The binder covers a largely hydrophobic surface of a bacterial response regulator, where helices, strands and loops present aromatic and aliphatic side chains bordered by charged ones.

Target sequence: MIVEDELLLADHVTEAVHAMGLDPVGPVGTLEAAIALAETQHLDGALLDVRLRRGMRVYPVVEILWRRRIPFCFMTAYSDDQIEGMPAEAVLRKPLALPALHQAVQALLDQ

Starting binder, an 80-residue minibinder: MDEMLEFMDAVRETGDDELEDAAMFFFGPMQRFRRGKSIKKVKKAAKVLIKILIKKKQYELAEEFIEFMKKELKEYLENQ

Binder helix 1 lies against target Tyr59 and Trp66, helix 2 runs from target Arg57 across Phe74 toward Glu89, and helix 3 meets the target loop around Pro87. All structures and binding effects here are model predictions, and experiments might show otherwise. Each candidate mutates the running best, initially the starting binder.

Arg12Ala/Phe27Met/Glu75Ala ranks level with the start and is not kept. In helix 2, Met27 reaches the same target residues as the phenylalanine: Tyr59, Val62, Trp66 and Phe72. Ala12 gives up the arginine's contact with target Tyr59, and binder position 75 has no steady contact either way.

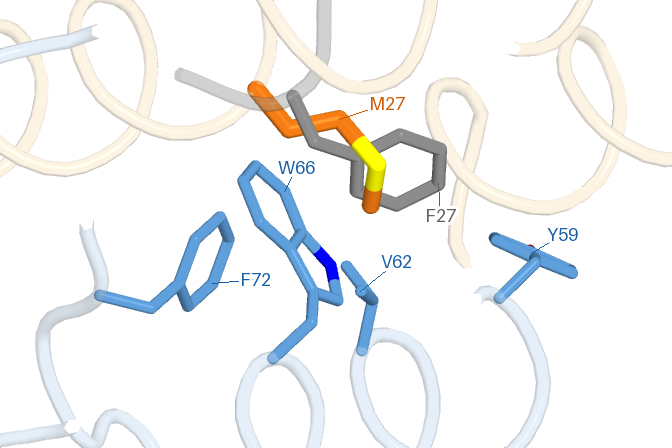
Phe27Met beside target Tyr59, Val62, Trp66 and Phe72, with the old side chain gray, the new one orange and target residues blue. Each close-up shows one of several predicted models, with close polar atoms joined by dashes; a bond that most other predictions lack is treated as absent in the text.

Arg12Leu/Phe27Met/Lys41Ala also leaves predicted binding about unchanged. Leu12 keeps the contact with target Tyr59, and Met27 again fills in for the ring. In helix 3, Ala41 still rests on target Pro87 but loses the salt bridge to Glu89, with no net cost in this combination.

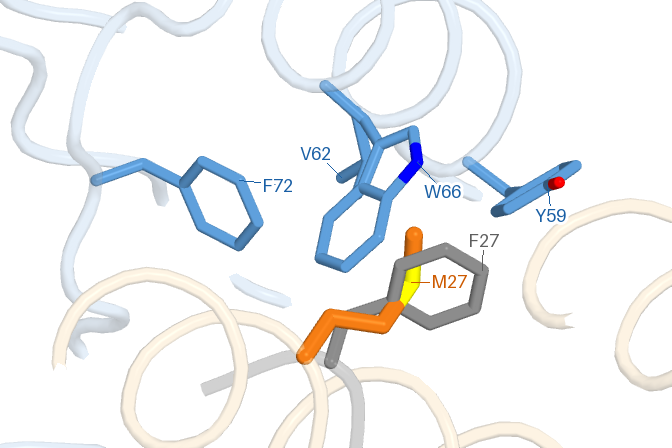
Phe27Met with target Tyr59, Val62, Trp66 and Phe72.

Ala22Val/Met30Leu/Lys41Ser scores alongside the start, which remains the running best. Val22 only grazes target Ile83 and Met86, Leu30 takes over the methionine's place on Trp66, and Ser41 replaces the salt bridge to Glu89 with a hydrogen bond.

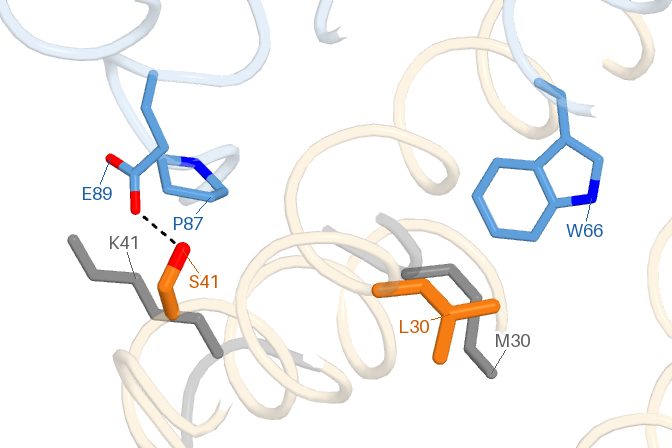
Lys41Ser and Met30Leu with target Trp66, Pro87 and Glu89.

Met8Glu/Gln31Tyr/Ser38Gly comes out far behind in the prediction. The binder cannot be placed with confidence, so only the old contacts offer clues. Met8 lies against target Tyr59, Gln31 hydrogen-bonds to the backbone of Phe72, and Ser38 to Glu89. A charge at a hydrophobic contact, a bulky ring or a more flexible loop could each be responsible.

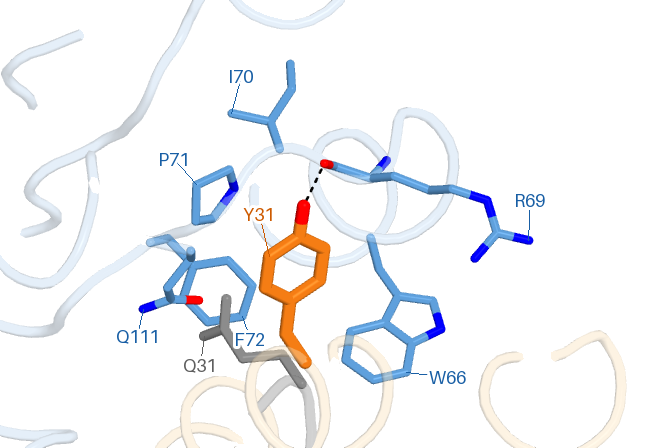
Gln31Tyr with target Trp66, Arg69, Ile70, Pro71, Phe72 and Gln111.

Phe27Met/Met30Leu/Lys41Ala ranks better and becomes the running best. Met27 sits against target Val62, Trp66 and Phe72, Leu30 against Trp66, and Ala41 against Pro87. Binder Asp17 gains a backbone hydrogen bond to target Arg57, and binder Pro29 reaches target Ala90. Each mutation has already appeared in a neutral candidate, so the benefit may depend on combining them.

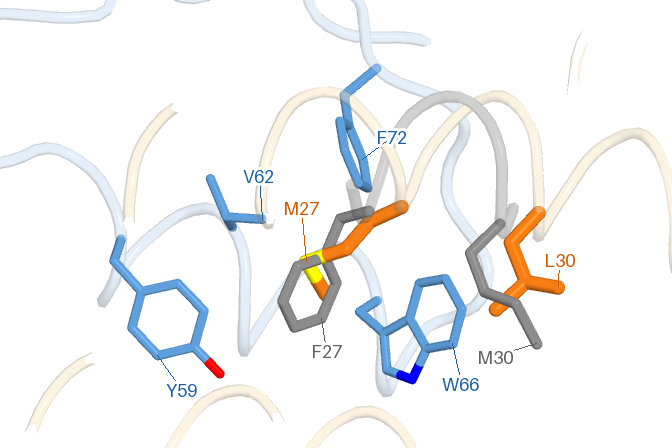
Phe27Met and Met30Leu with target Tyr59, Val62, Trp66 and Phe72.

With Met4Val/Glu20Lys/Ala45Leu, predicted binding is much weaker. Val4 still touches target Trp66, and Leu45 adds Met86 to its Pro87 contact, although binder Val48 loses Met86. Lys20 abandons the salt bridge to target Arg57 and lies against Tyr59. Reversing a charge beside an arginine is a plausible cause, though it is not tested alone.

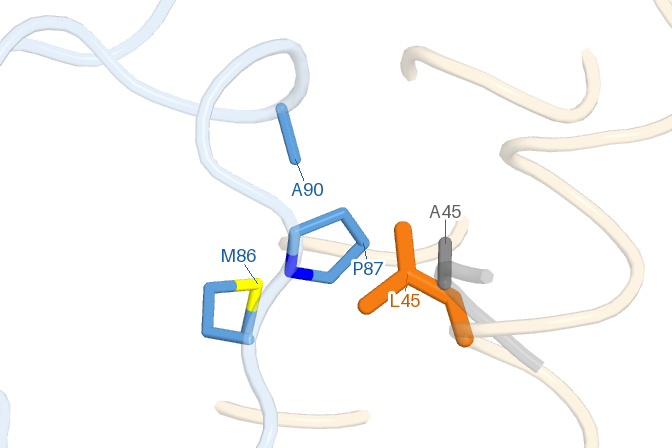
Ala45Leu with target Met86, Pro87 and Ala90.

Glu20Lys/Leu30Ala/Gln31Met scores below the running best. Met31 makes fuller contact than glutamine with target Trp66 and the stretch from Arg69 to Phe72, while Ala30 offers Trp66 a smaller side chain. Lys20 again trades Arg57 for Tyr59, and binder Met8 and Arg12 lose that tyrosine. This second setback with lysine suggests that position 20 suits an acid.

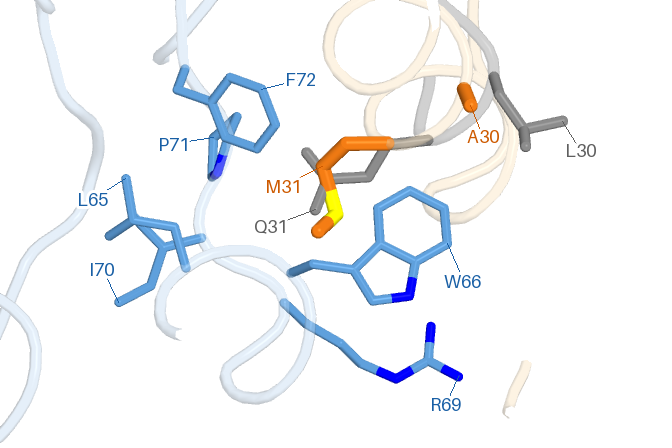
Gln31Met and Leu30Ala with target Leu65, Trp66, Arg69, Ile70, Pro71 and Phe72.

Asp17Glu/Ala22Phe/Phe25Met comes out ahead in the prediction, and all three helix 2 mutations are carried forward. The longer Glu17 forms a salt bridge with target Arg51 while keeping its backbone hydrogen bond to Arg57. Where alanine only brushed target Met86, Phe22 lies against Tyr78, Gln82 and Ile83. Met25 keeps Tyr78, Met86 and Val91 but releases Val50, Phe74 and Ile83. The flexible methionine may make room for the new ring, though the credit belongs to the set.

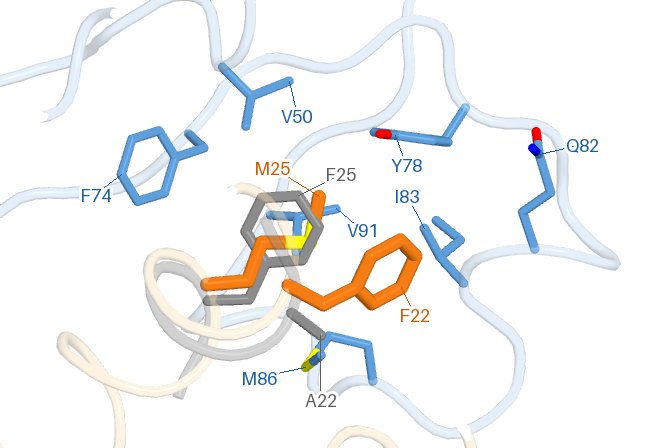
Phe25Met and Ala22Phe with target Val50, Phe74, Tyr78, Gln82, Ile83, Met86 and Val91.

Leu5Phe/Arg32Gln/Lys37Arg ranks much worse. In helix 1, Phe5 exchanges target Arg67 for Tyr59, and binder Met4 loses Trp66. Gln32 lacks the arginine's hydrogen bond to the backbone of target Ala107, and Arg37, in the following loop, lacks the lysine's bond to the backbone of Asp110. These bonds may anchor the binder near the target's C-terminus.

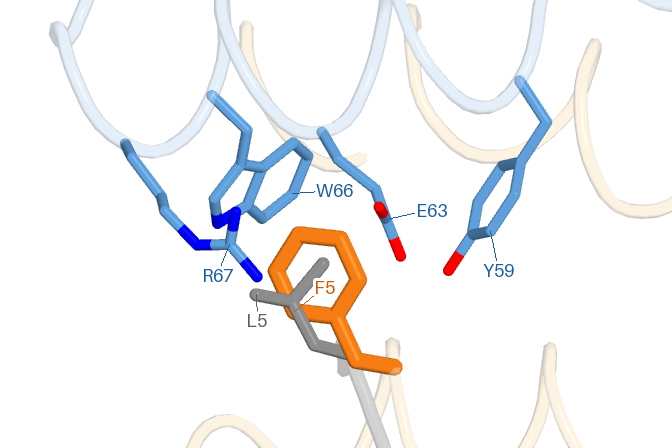
Leu5Phe with target Tyr59, Glu63, Trp66 and Arg67.

Leu30Val/Arg32Tyr/Lys37Arg likewise falls far behind in the prediction. Val30 retains target Trp66, but Tyr32 rests on Gln111 instead of engaging Glu89 and Ala107, and Arg37 only skims Asp110. The same backbone bonds disappear, so preserving the charge at position 37 does not ensure the same geometry. Positions 32 and 37 change together both times, leaving their shares unknown.

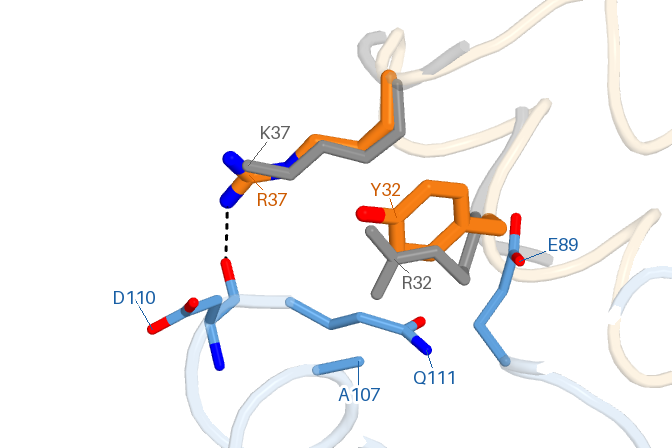
Arg32Tyr and Lys37Arg with target Glu89, Ala107, Asp110 and Gln111.

Met1Pro/Lys47Ile scores above the running best and replaces it. Neither the N-terminal residue nor position 47 in helix 3 touches the target steadily, before or after. The contacts do not explain the gain, and an effect on the binder's own fold is only a possibility.

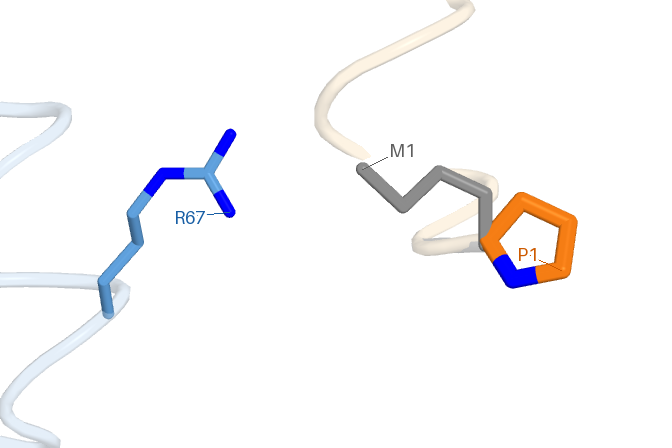
Met1Pro with target Arg67.

Leu19Ile/Glu75Ala makes no clear difference to the ranking and is set aside. Both positions, in binder helices 2 and 4, lack steady target contacts with either side chain. Small shifts elsewhere, including a lost salt bridge from binder Glu17 to target Arg57, appear to balance out.

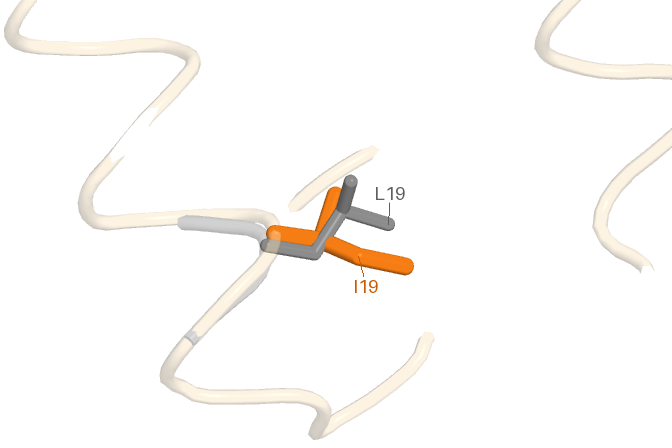
Leu19Ile, with no target residue near enough to be drawn.

Predicted binding is weaker for Gln31Tyr/Arg34Lys. Tyr31 turns the glutamine's light contacts into firmer ones with target Trp66, Arg69, Pro71 and Gln111, and hydrogen-bonds to the backbone of Arg69. Binder Arg35 loses its own bond to that backbone, and Lys34 loses the arginine's slight contact with Trp66. The tyrosine may simply displace an existing interaction.

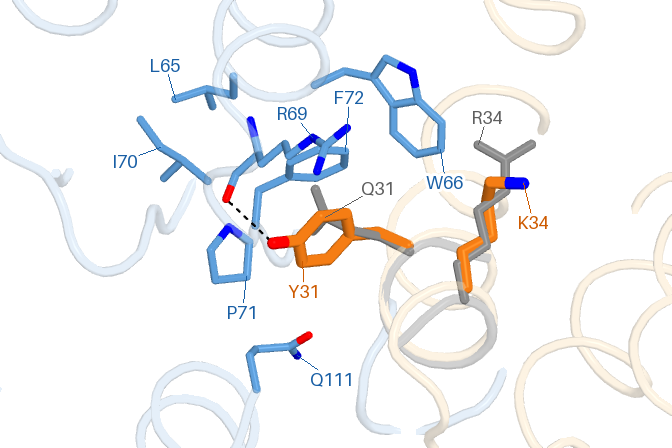
Gln31Tyr and Arg34Lys with target Leu65, Trp66, Arg69, Ile70, Pro71, Phe72 and Gln111.

Ala41Gly/Ala45Ile ranks worse. Both alanines rest on target Pro87, whereas Gly41 hardly reaches it and Ile45 contacts Met86 instead. Glycine also tends to destabilize helices. Together with the Leu45 candidate, this suggests that helix 3 fits best with a small side chain at position 45.

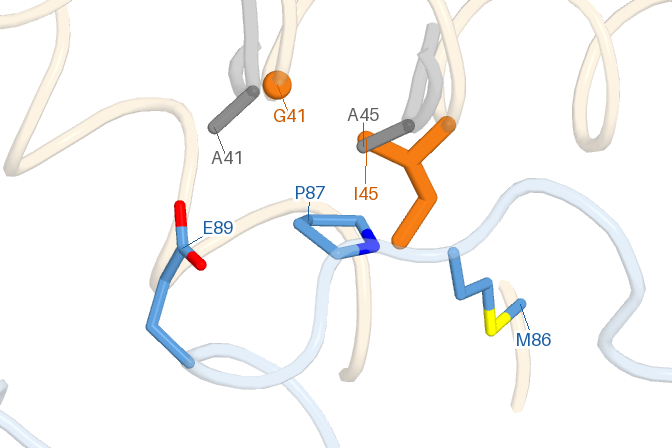
Ala45Ile and Ala41Gly with target Met86, Pro87 and Glu89.

Met4Ile/Met8Ala comes out behind in the prediction. Ile4 still meets target Trp66 and Ala8 still meets Tyr59, but binder Met27 loses Tyr59. Long, flexible methionines probably cover these rings better than shorter or branched side chains, which also fits the earlier Val4 and Glu8 results.

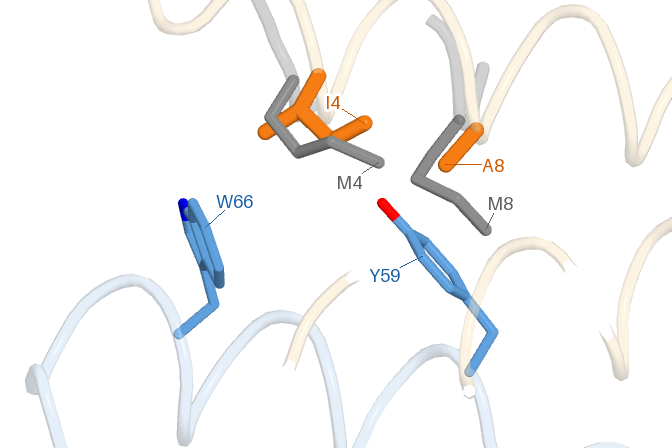
Met4Ile and Met8Ala with target Tyr59 and Trp66.

Phe22Ala/Met25Phe/Met27Phe, which restores three starting residues, scores far below the running best. Phe25 regains target Val50, Phe74 and Ile83, and Phe27 has the same partners as methionine. Ala22, however, gives up Tyr78, Gln82 and Ile83, and binder Glu18 also loses Tyr78. An aromatic ring seems more useful at position 22 than at 25, although the reversions are not separated.

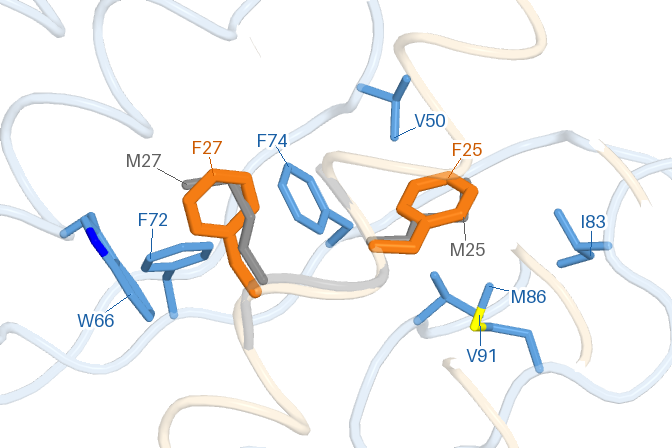
Met25Phe and Met27Phe with target Val50, Trp66, Phe72, Phe74, Ile83, Met86 and Val91.

The overall best carries Met1Pro/Asp17Glu/Ala22Phe/Phe25Met/Phe27Met/Met30Leu/Lys41Ala/Lys47Ile. It ranks far better than the start, and its predicted interface is confident.

Final sequence: PDEMLEFMDAVRETGDEELEDFAMMFMGPLQRFRRGKSIKAVKKAAIVLIKILIKKKQYELAEEFIEFMKKELKEYLENQ

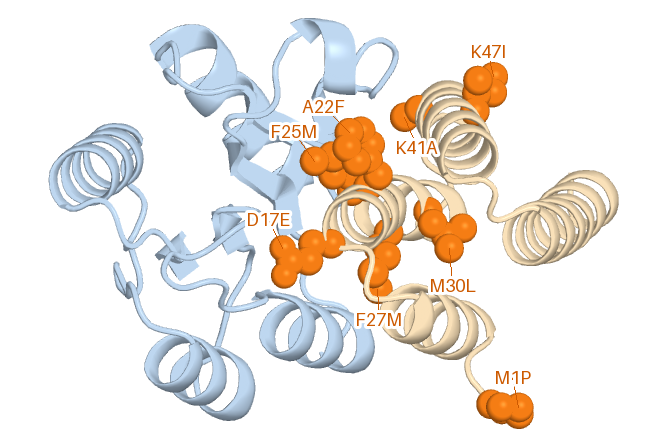
The whole final complex, with the target pale blue, the binder pale orange and side chains that differ from the start as orange spheres.

For this target, the predictions favor a hydrophobic center built largely from flexible side chains. Binder Met4, Leu5, Met8, Met24, Met27 and Leu30 cover the region of target Tyr59, Val62 and Trp66. Phe22 supplies a ring against target Tyr78 and Ile83, with Met25 beside it on Met86 and Val91, and alanines at binder positions 41 and 45 suit target Pro87.

At the edges, the predictions favor acids at binder positions 17, 20 and 21 facing target Arg51 and Arg57, and Arg32, Arg35 and Lys37 bonding to the target backbone. Since the mutations come in groups, the cautions are provisional: avoid a positive charge at 20, shorter side chains at 4 and 8, bulk at 31 or 45, glycine at 41, and replacing Arg32 and Lys37 together.